# Side-chain requirements of a nanobody designed against RelE

The target was RelE, the toxin of a bacterial addiction module, or toxin-antitoxin pair.

Target sequence: MKVIIDDDTYKLLDSLNAKEYAKCLRIIGLLEEHGQVLGMPQSRYISDGLLELRVRGKRELRMFYFFHNKSAFIIHSFIKKTQNTPPQELRKALKKKSEHLRDYNL

The site was mainly helical. On the target it comprised Tyr10 and a stretch containing Ala18, Lys19, Tyr21, Ala22, Leu25, Arg26, Ile28, Gly29, Glu32 and Glu33, together with the strand residues Val3 and Ile5 and the loop residue Lys2. The binder was a 118-residue nanobody, numbered here sequentially rather than by an antibody scheme.

Starting nanobody sequence: QVQLVQSGGGLVQAGGSLRLSCAASVRVSSLPMVGWYRQAPGKQRELVADIVGPDFLDYADSGKGRFTISRDNAKNTVYLQMNRLKPEDTAVYYCHALLLNGGATLAWGQGTQVTVSS

Predicted complex (target, then binder):
């Protein structure tokens, strides 16, 4: 499975310490290897075709992604500050997904 | 298009040592992550050790204190030195690398059998 990573996710990755960076790279590698069969505890379906990669540790990280044209697109990523995902992070991800799909389909 | 070619491995008695090698078709110093996984029969593939970025070494608990990962940038080769081997270390060992180039590309070596007899 081809995995495509948006620029803001690259910026987040560059801000991480080495251990966090390693964990993110490993889970991205699992997505590349397993594609749509990747599941809990590494990945969870959210809604509207949006999924999250789950990176556990001292800080909890999430990378939101979706599948399109035999590829996985990581389109929004953040450090989780509370146990529940803030609704604004979900809205950002769904907006980015819609914009991405519109651009590809046009 | 990272090619990873492994060598080393084989049969060894418990308490023995082996050194695994993994030659890469690209500069190993430029890889965000390169290292070793292993898979025993009926088990999930598990991390053994990674080199992350320029100098972070990340070891799994199972081999910590017994295994040493290293690289020789001139030879584009990553090594896993395994000391004080136990029968529980018996597995197929896989070299792996992750490239970041507008996306993610995962590469695997062909695998090498390590068998530790009691």

All three binding loops (CDR1, CDR2 and CDR3) met the target, as did several framework residues. Every structure and effect reported below was computed, and none was measured. Each design was made from, and compared with, the best obtained up to that point, termed the template.

## 1. Asp50Gln

In simulations of the complex, the Asp50Gln variant was predicted to bind far less favorably than the template. Asp50, in CDR2, had formed a salt bridge with target Arg26, whereas the neutral glutamine only grazed Arg26 and Ala22. The binder shifted, gaining some packing elsewhere but losing that of Met33 on target Arg26 and of Leu98 and Leu100 on target Leu25. The negative charge probably helped to anchor the pose, and the edit was discarded.

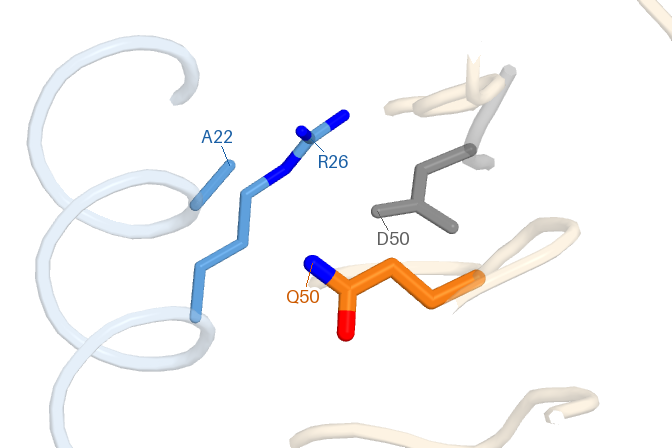
Asp50Gln beside target Ala22 and Arg26, with the old side chain in gray, the new one in orange and target residues in blue. The close-ups each come from a single predicted structure, whose polar contacts are dashed; a bond that most other predictions lack is treated as absent in the text.

## 2. Pro32Phe, Phe56Ile and Gly103Gln

The binder was altered by Pro32Phe in CDR1, Phe56Ile in CDR2 and Gly103Gln in CDR3, and its predicted grip was greatly loosened. In the template, Pro32 lay against target Tyr21, Phe56 covered target Ala18 and Lys19, and the Gly103 backbone hydrogen-bonded to target Tyr10. The variant could not be placed reliably, so no single edit could be blamed, and none was kept.

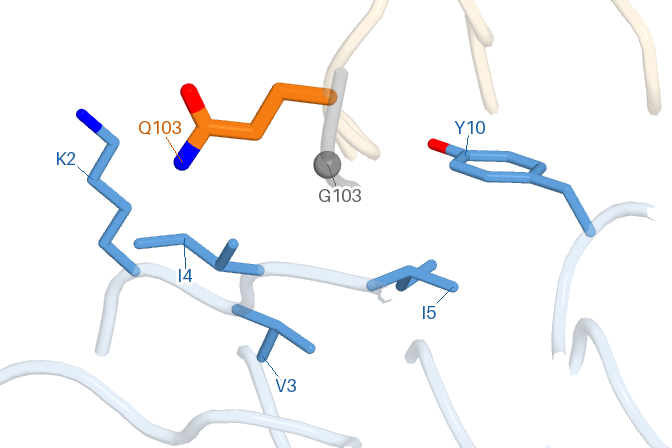
Gly103Gln, laid onto the template pose, with target Lys2, Val3, Ile4, Ile5 and Tyr10.

## 3. Leu106Tyr

For Leu106Tyr, in CDR3, predicted binding was lower. The leucine had rested on target Gly29 and Glu33. Tyrosine retained the Gly29 contact and hydrogen-bonded to the target backbone at Leu25 and Gly29, but lost the packing on Glu33, while binder Leu100 left target Leu25. The new bonds apparently did not compensate for the poorer fit of a large ring, and the template was retained.

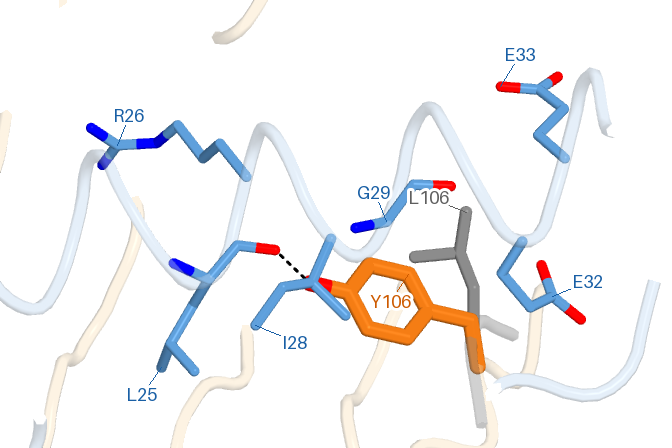
Leu106Tyr with target Leu25, Arg26, Ile28, Gly29, Glu32 and Glu33.

## 4. Phe56Asp

The Phe56Asp variant was modelled to bind much less favorably than the template. The CDR2 phenylalanine had lain across target Ala18 and Lys19, and with aspartate no dependable pose emerged. Although an acid might seem a natural partner for lysine, this patch probably called for nonpolar cover of the alanine and the lysine's hydrocarbon stem. The edit was rejected.

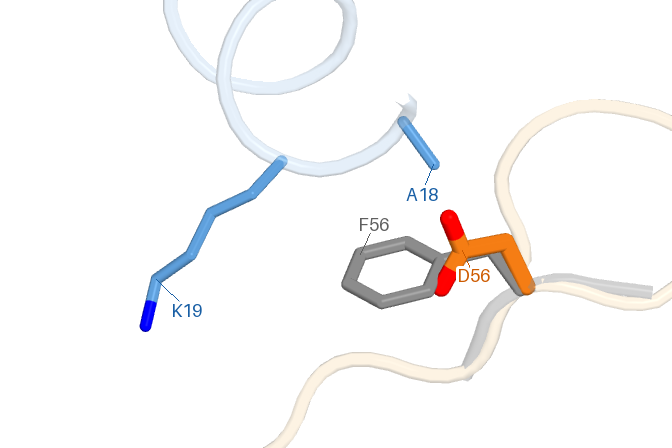
Phe56Asp, superimposed on the template pose, with target Ala18 and Lys19.

## 5. Asp58Leu, Leu98Pro and Ala104Pro

With Asp58Leu in CDR2 and Leu98Pro and Ala104Pro in CDR3, the computed hold on the target weakened sharply. Asp58 had paired with target Arg26, Leu98 had touched target Leu25, and Ala104 had shared a backbone hydrogen bond with target Val3. Leucine cannot form a salt bridge, and proline restricts the backbone and lacks an amide hydrogen. Any of these could explain the absence of a credible pose, and all three edits were dropped.

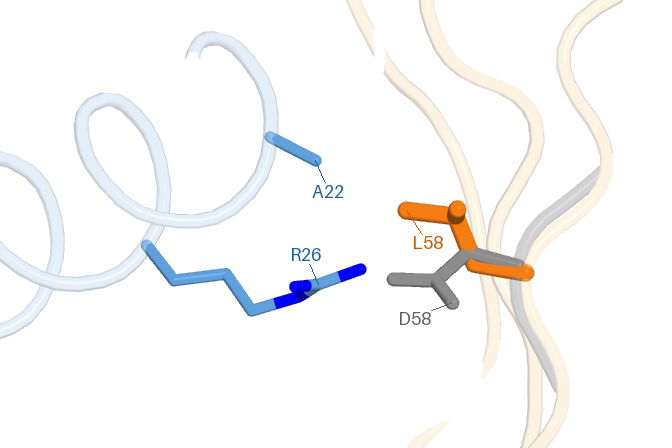
Asp58Leu, placed on the template pose, with target Ala22 and Arg26.

## 6. Pro32Ile, Leu98Tyr and Gly102Ser

For Pro32Ile in CDR1 with Leu98Tyr and Gly102Ser in CDR3, expected binding was far lower. Pro32 and Leu98 had contacted target Tyr21 and Leu25, respectively, while Gly102 only skirted target Ile4, Ile5 and Tyr10. Each replacement added bulk, so crowding was plausible, but the variant's position was too uncertain to show it. The template stood.

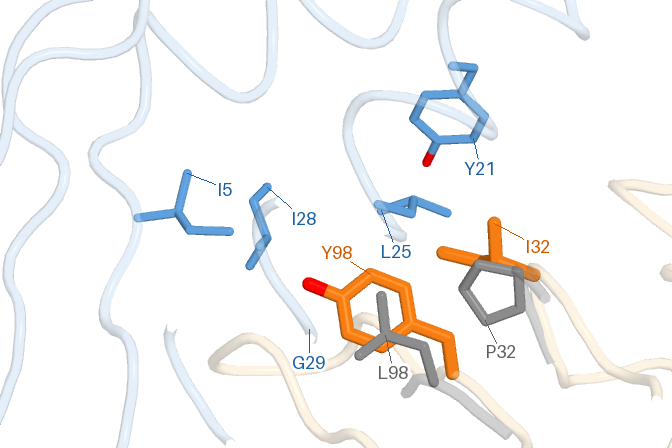
Leu98Tyr and Pro32Ile with target Ile5, Tyr21, Leu25, Ile28 and Gly29.

## 7. Gly102Asp

The Gly102Asp variant was predicted to bind more favorably than the template. This CDR3 residue exchanged faint contacts with target Ile4, Ile5 and Tyr10 for an equally faint one with target Lys2. Attraction to the lysine or a less flexible loop may have helped, but no salt bridge appeared, and the contacts did not establish a cause. This design became the template.

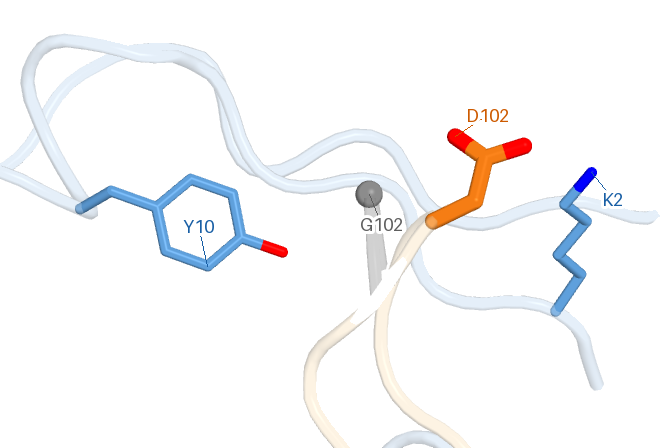
Gly102Asp with target Lys2 and Tyr10.

## 8. Pro32Ala

The binder was next altered by Pro32Ala, in CDR1, which tightened its predicted grip. In the template carrying Asp102, the proline only brushed target Tyr21 and Leu25, and alanine did the same. The contacts therefore left the gain unexplained, although removing the proline ring may have let the loop settle more easily. Ala32 was carried forward with Asp102.

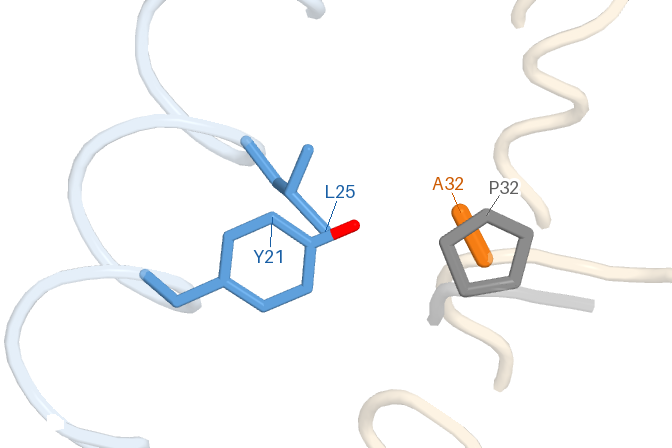
Pro32Ala with target Tyr21 and Leu25.

## 9. Val34Ile, Asp50Glu and Leu106Val

For Val34Ile in CDR1, Asp50Glu in CDR2 and Leu106Val in CDR3, computed binding was higher. Position 34 had no consistent target contact before or after. Glu50 preserved the salt bridge to target Arg26 with a longer side chain, and the smaller Val106 covered target Gly29, Glu32 and Glu33, as leucine had in the template. Each edit conserved the chemistry of its position while adjusting size. The gain could not be assigned to any one, and all three entered the template.

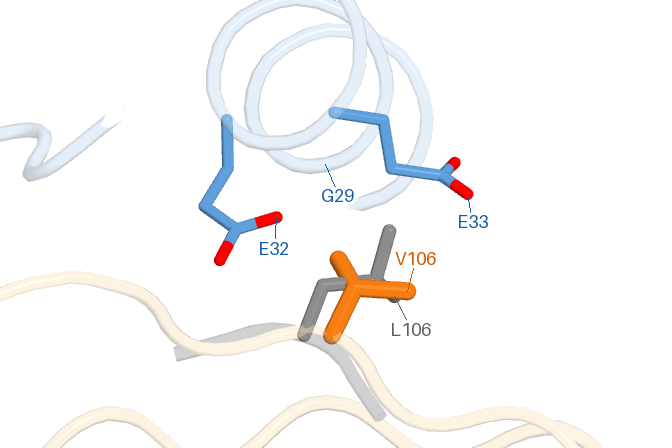
Leu106Val with target Gly29, Glu32 and Glu33.

## 10. Phe56Val

The Phe56Val variant was predicted to bind less favorably than the template. Valine still reached target Ala18 from CDR2 but lost the phenylalanine's packing on target Lys19. Together with the larger penalty for aspartate, this suggested that the position needed both nonpolar character and enough reach to span the two residues. Phe56 was retained.

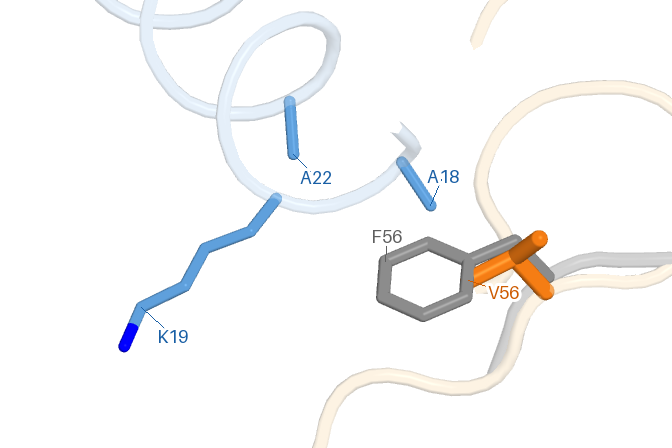
Phe56Val with target Ala18, Lys19 and Ala22.

## 11. Val52Tyr, Phe56Trp and Asp58Asn

When CDR2 received Val52Tyr, Phe56Trp and Asp58Asn, the modelled grip loosened considerably. Position 52 moved from target Tyr21 and Ala22 to Ala18 and Ala22, and position 56 from target Ala18 and Lys19 to Ala18 and Tyr21. Asp58, which in this template bridged to both target Lys19 and Arg26, gave way to an asparagine that scarcely met Arg26. New contacts at binder Ala32, Gly103 and Ala104 did not compensate. Lost charge and added bulk could both have contributed, and the edits were set aside.

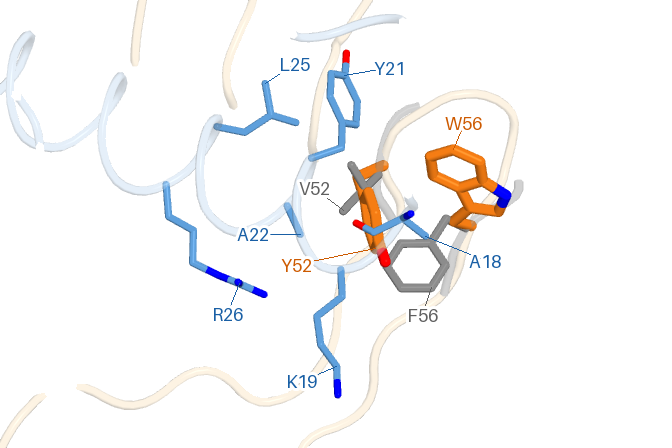
Val52Tyr and Phe56Trp with target Ala18, Lys19, Tyr21, Ala22, Leu25 and Arg26.

## 12. Met33Phe

For Met33Phe, in CDR1, predicted binding was much lower. Phenylalanine lay against target Leu25 and Arg26 just as methionine had, and binder Ala32 gained packing on Leu25, so the contacts did not account for the loss. A flexible methionine may have conformed to this surface better than a rigid ring. The edit was not kept.

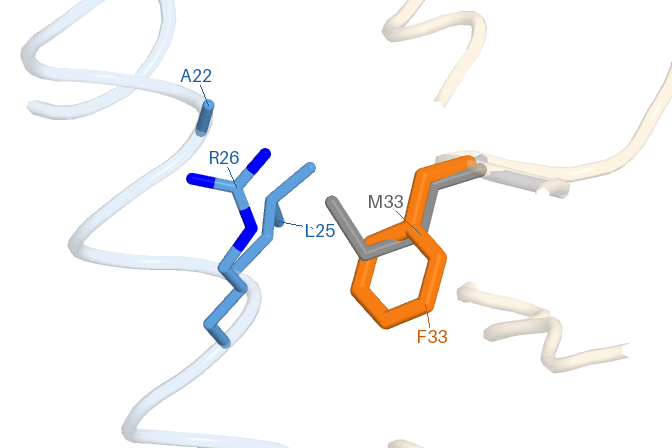
Met33Phe with target Ala22, Leu25 and Arg26.

## 13. Leu98Asn

In simulations, the Leu98Asn variant was predicted to bind far less favorably than the template. This CDR3 position still touched target Leu25, but now presented a polar amide to a side chain unable to hydrogen-bond with it, a likely source of the penalty. Elsewhere, binder Ala32 gained packing on target Tyr21, and binder Val106 gained a backbone hydrogen bond to target Glu32 while losing its packing on Glu33. Leu98 was retained.

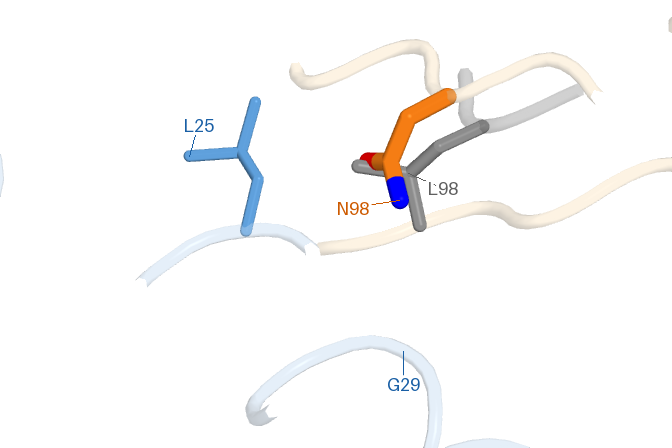
Leu98Asn with target Leu25 and Gly29.

## 14. Asp58Lys

The CDR2 edit Asp58Lys greatly weakened the binder's predicted hold. Both salt bridges, to target Lys19 and Arg26, disappeared, leaving only a glancing contact with Arg26, and binder Met33 also lost its packing on that arginine. Added contacts at binder Ala32, Gly103 and Ala104 did not offset this. A positive charge was probably repelled by the two basic residues, consistent with the poor results of both combinations that had neutralized this position. The template was unchanged.

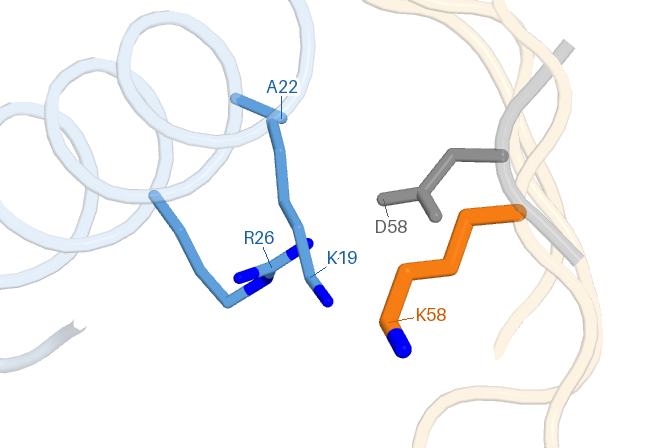
Asp58Lys with target Lys19, Ala22 and Arg26.

## 15. Gly103Thr

For Gly103Thr, in CDR3, computed binding was essentially steady. In this template the glycine only grazed target Val3, whereas threonine settled against target Lys2 and Val3, and binder Asn101 gained a backbone hydrogen bond to target Tyr10. The position evidently had room for a small side chain, but the extra contacts brought no clear benefit, and Gly103 stayed.

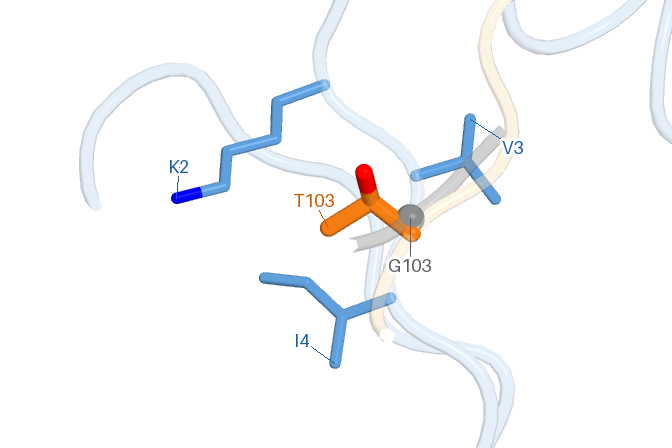
Gly103Thr with target Lys2, Val3 and Ile4.

## 16. Val52Leu, Gly103Tyr and Val106Asn

The variant combining Val52Leu in CDR2 with Gly103Tyr and Val106Asn in CDR3 was modelled to bind much less favorably than the template. Leu52 left target Tyr21 to lie on Ala22, Leu25 and Arg26, and Tyr103 reached target Lys2 and Ile4. Asn106 hydrogen-bonded to target Glu32 and the Gly29 backbone but gave up valine's packing on Gly29 and Glu33. Binder Ala32, Leu100 and Asn101 gained contacts, while framework Trp108 lost its hydrogen bond to target Glu33. The new interactions may have displaced better ones, though no edit could be singled out, and none was kept.

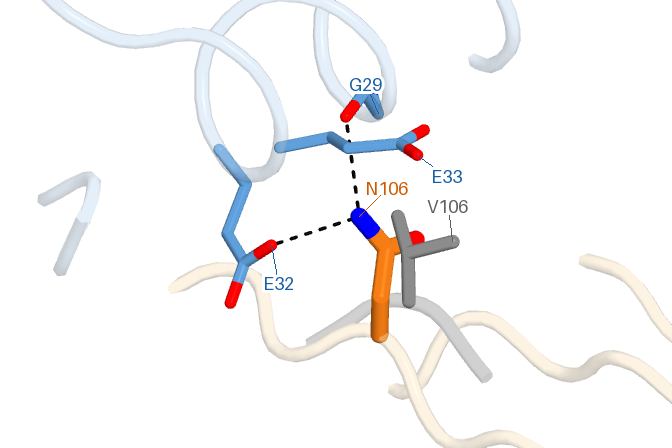
Val106Asn with target Gly29, Glu32 and Glu33.

## 17. Met33Gln, Val52Phe and Ala104Trp

The binder was altered by Met33Gln in CDR1, Val52Phe in CDR2 and Ala104Trp in CDR3, and its expected grip slackened severely. Met33 had contacted target Leu25 and Arg26, Val52 had contacted target Tyr21 and Ala22, and Ala104 had bonded to the target Val3 backbone. No reliable complex was obtained. Polarity beside Leu25 or crowding by either new ring might have been responsible, and the set was rejected.

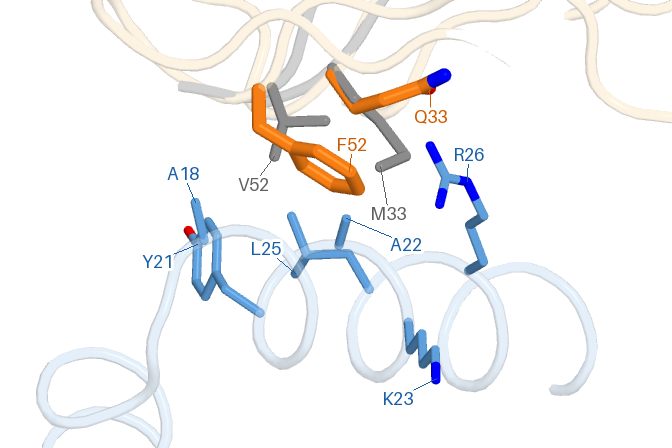
Val52Phe and Met33Gln, laid onto the template pose, with target Ala18, Tyr21, Ala22, Lys23, Leu25 and Arg26.

## 18. Met33Ile, Thr105Ile and Val106Leu

For Met33Ile in CDR1 with Thr105Ile and Val106Leu in CDR3, predicted binding was far lower. Ile33 kept methionine's contact with target Leu25 but not with Arg26, and position 105 lost its slight touch on target Glu32. Leu106 covered the same three target residues as valine, while binder Trp108 lost its hydrogen bond to target Glu33. Since leucine at 106 had been tolerated in earlier templates, the shorter, branched residue at 33 was a plausible but unproven cause. The edits were discarded.

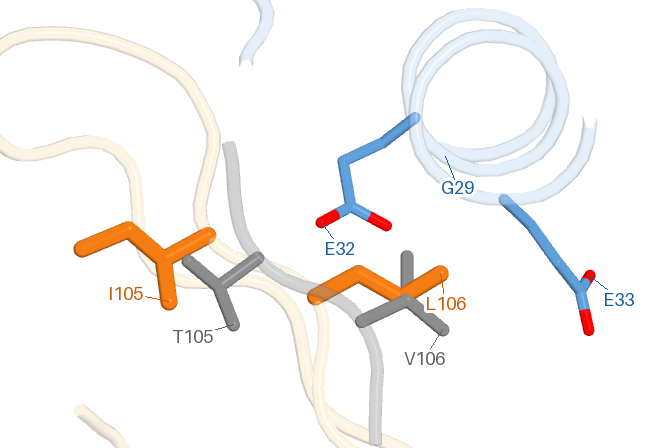
Val106Leu and Thr105Ile with target Gly29, Glu32 and Glu33.

## 19. Leu100Pro

The Leu100Pro variant was computed to bind far less favorably than the template. Leu100 had rested on target Tyr10, and with proline no trustworthy pose was found. The edit shortened a nonpolar side chain and constrained the CDR3 backbone, either of which could have disturbed the loop's fit. Leu100 was retained.

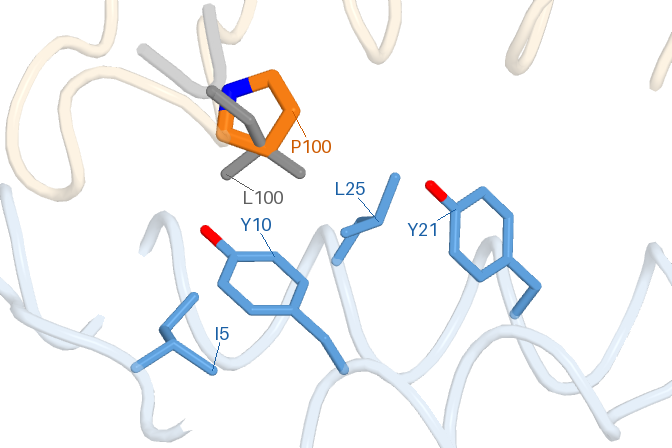
Leu100Pro, superimposed on the template pose, with target Ile5, Tyr10, Tyr21 and Leu25.

## The final design and the requirements of the site

The best overall was design 9, which carried Pro32Ala, Val34Ile, Asp50Glu, Gly102Asp and Leu106Val. It was predicted to bind far better than the starting nanobody, with a confidently modelled interface.

Final nanobody sequence: QVQLVQSGGGLVQAGGSLRLSCAASVRVSSLAMIGWYRQAPGKQRELVAEIVGPDFLDYADSGKGRFTISRDNAKNTVYLQMNRLKPEDTAVYYCHALLLNDGATVAWGQGTQVTVSS

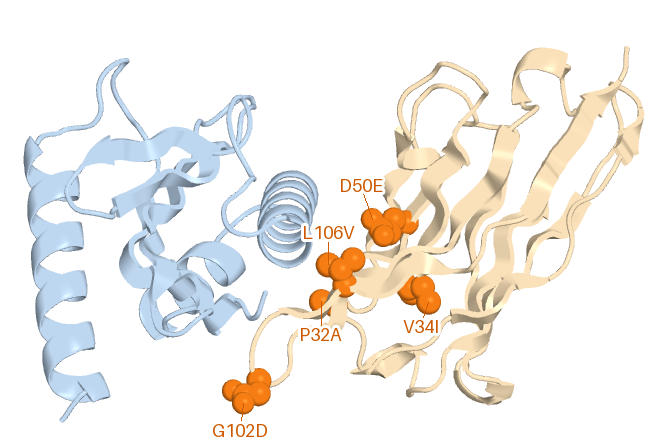
The whole final complex, with the target in pale blue, the binder in pale orange and side chains that differ from the start as orange spheres.

The predictions favored acidic residues at binder positions 50 and 58, with Glu50 paired to target Arg26 and Asp58 to both Lys19 and Arg26. Beside these charges they favored closely fitted nonpolar side chains: flexible Met33 and aliphatic Leu98 on target Leu25, aromatic Phe56 across target Ala18 and Lys19, and Leu100 on target Tyr10. Compact Val52 lay on target Tyr21 and Ala22, although its larger replacements were tested only in combination.

Further along the site, the preferred design placed Val106 against target Gly29, Glu32 and Glu33, and preserved hydrogen bonds from Trp108 to target Glu33 and from the Ala104 backbone to target Val3. At the margins, alanine at binder position 32 and aspartate at 102 were favored, and threonine at 103 was tolerated.

The predictions argued against removing or reversing either charge facing target Arg26, placing polar residues at binder positions 56 or 98, shrinking Phe56, introducing aromatic rings at 33 or 106, and putting proline at 100. Additional contacts alone were a poor guide, since the predicted gains came from small edits that preserved the existing charge pairs and nonpolar fit.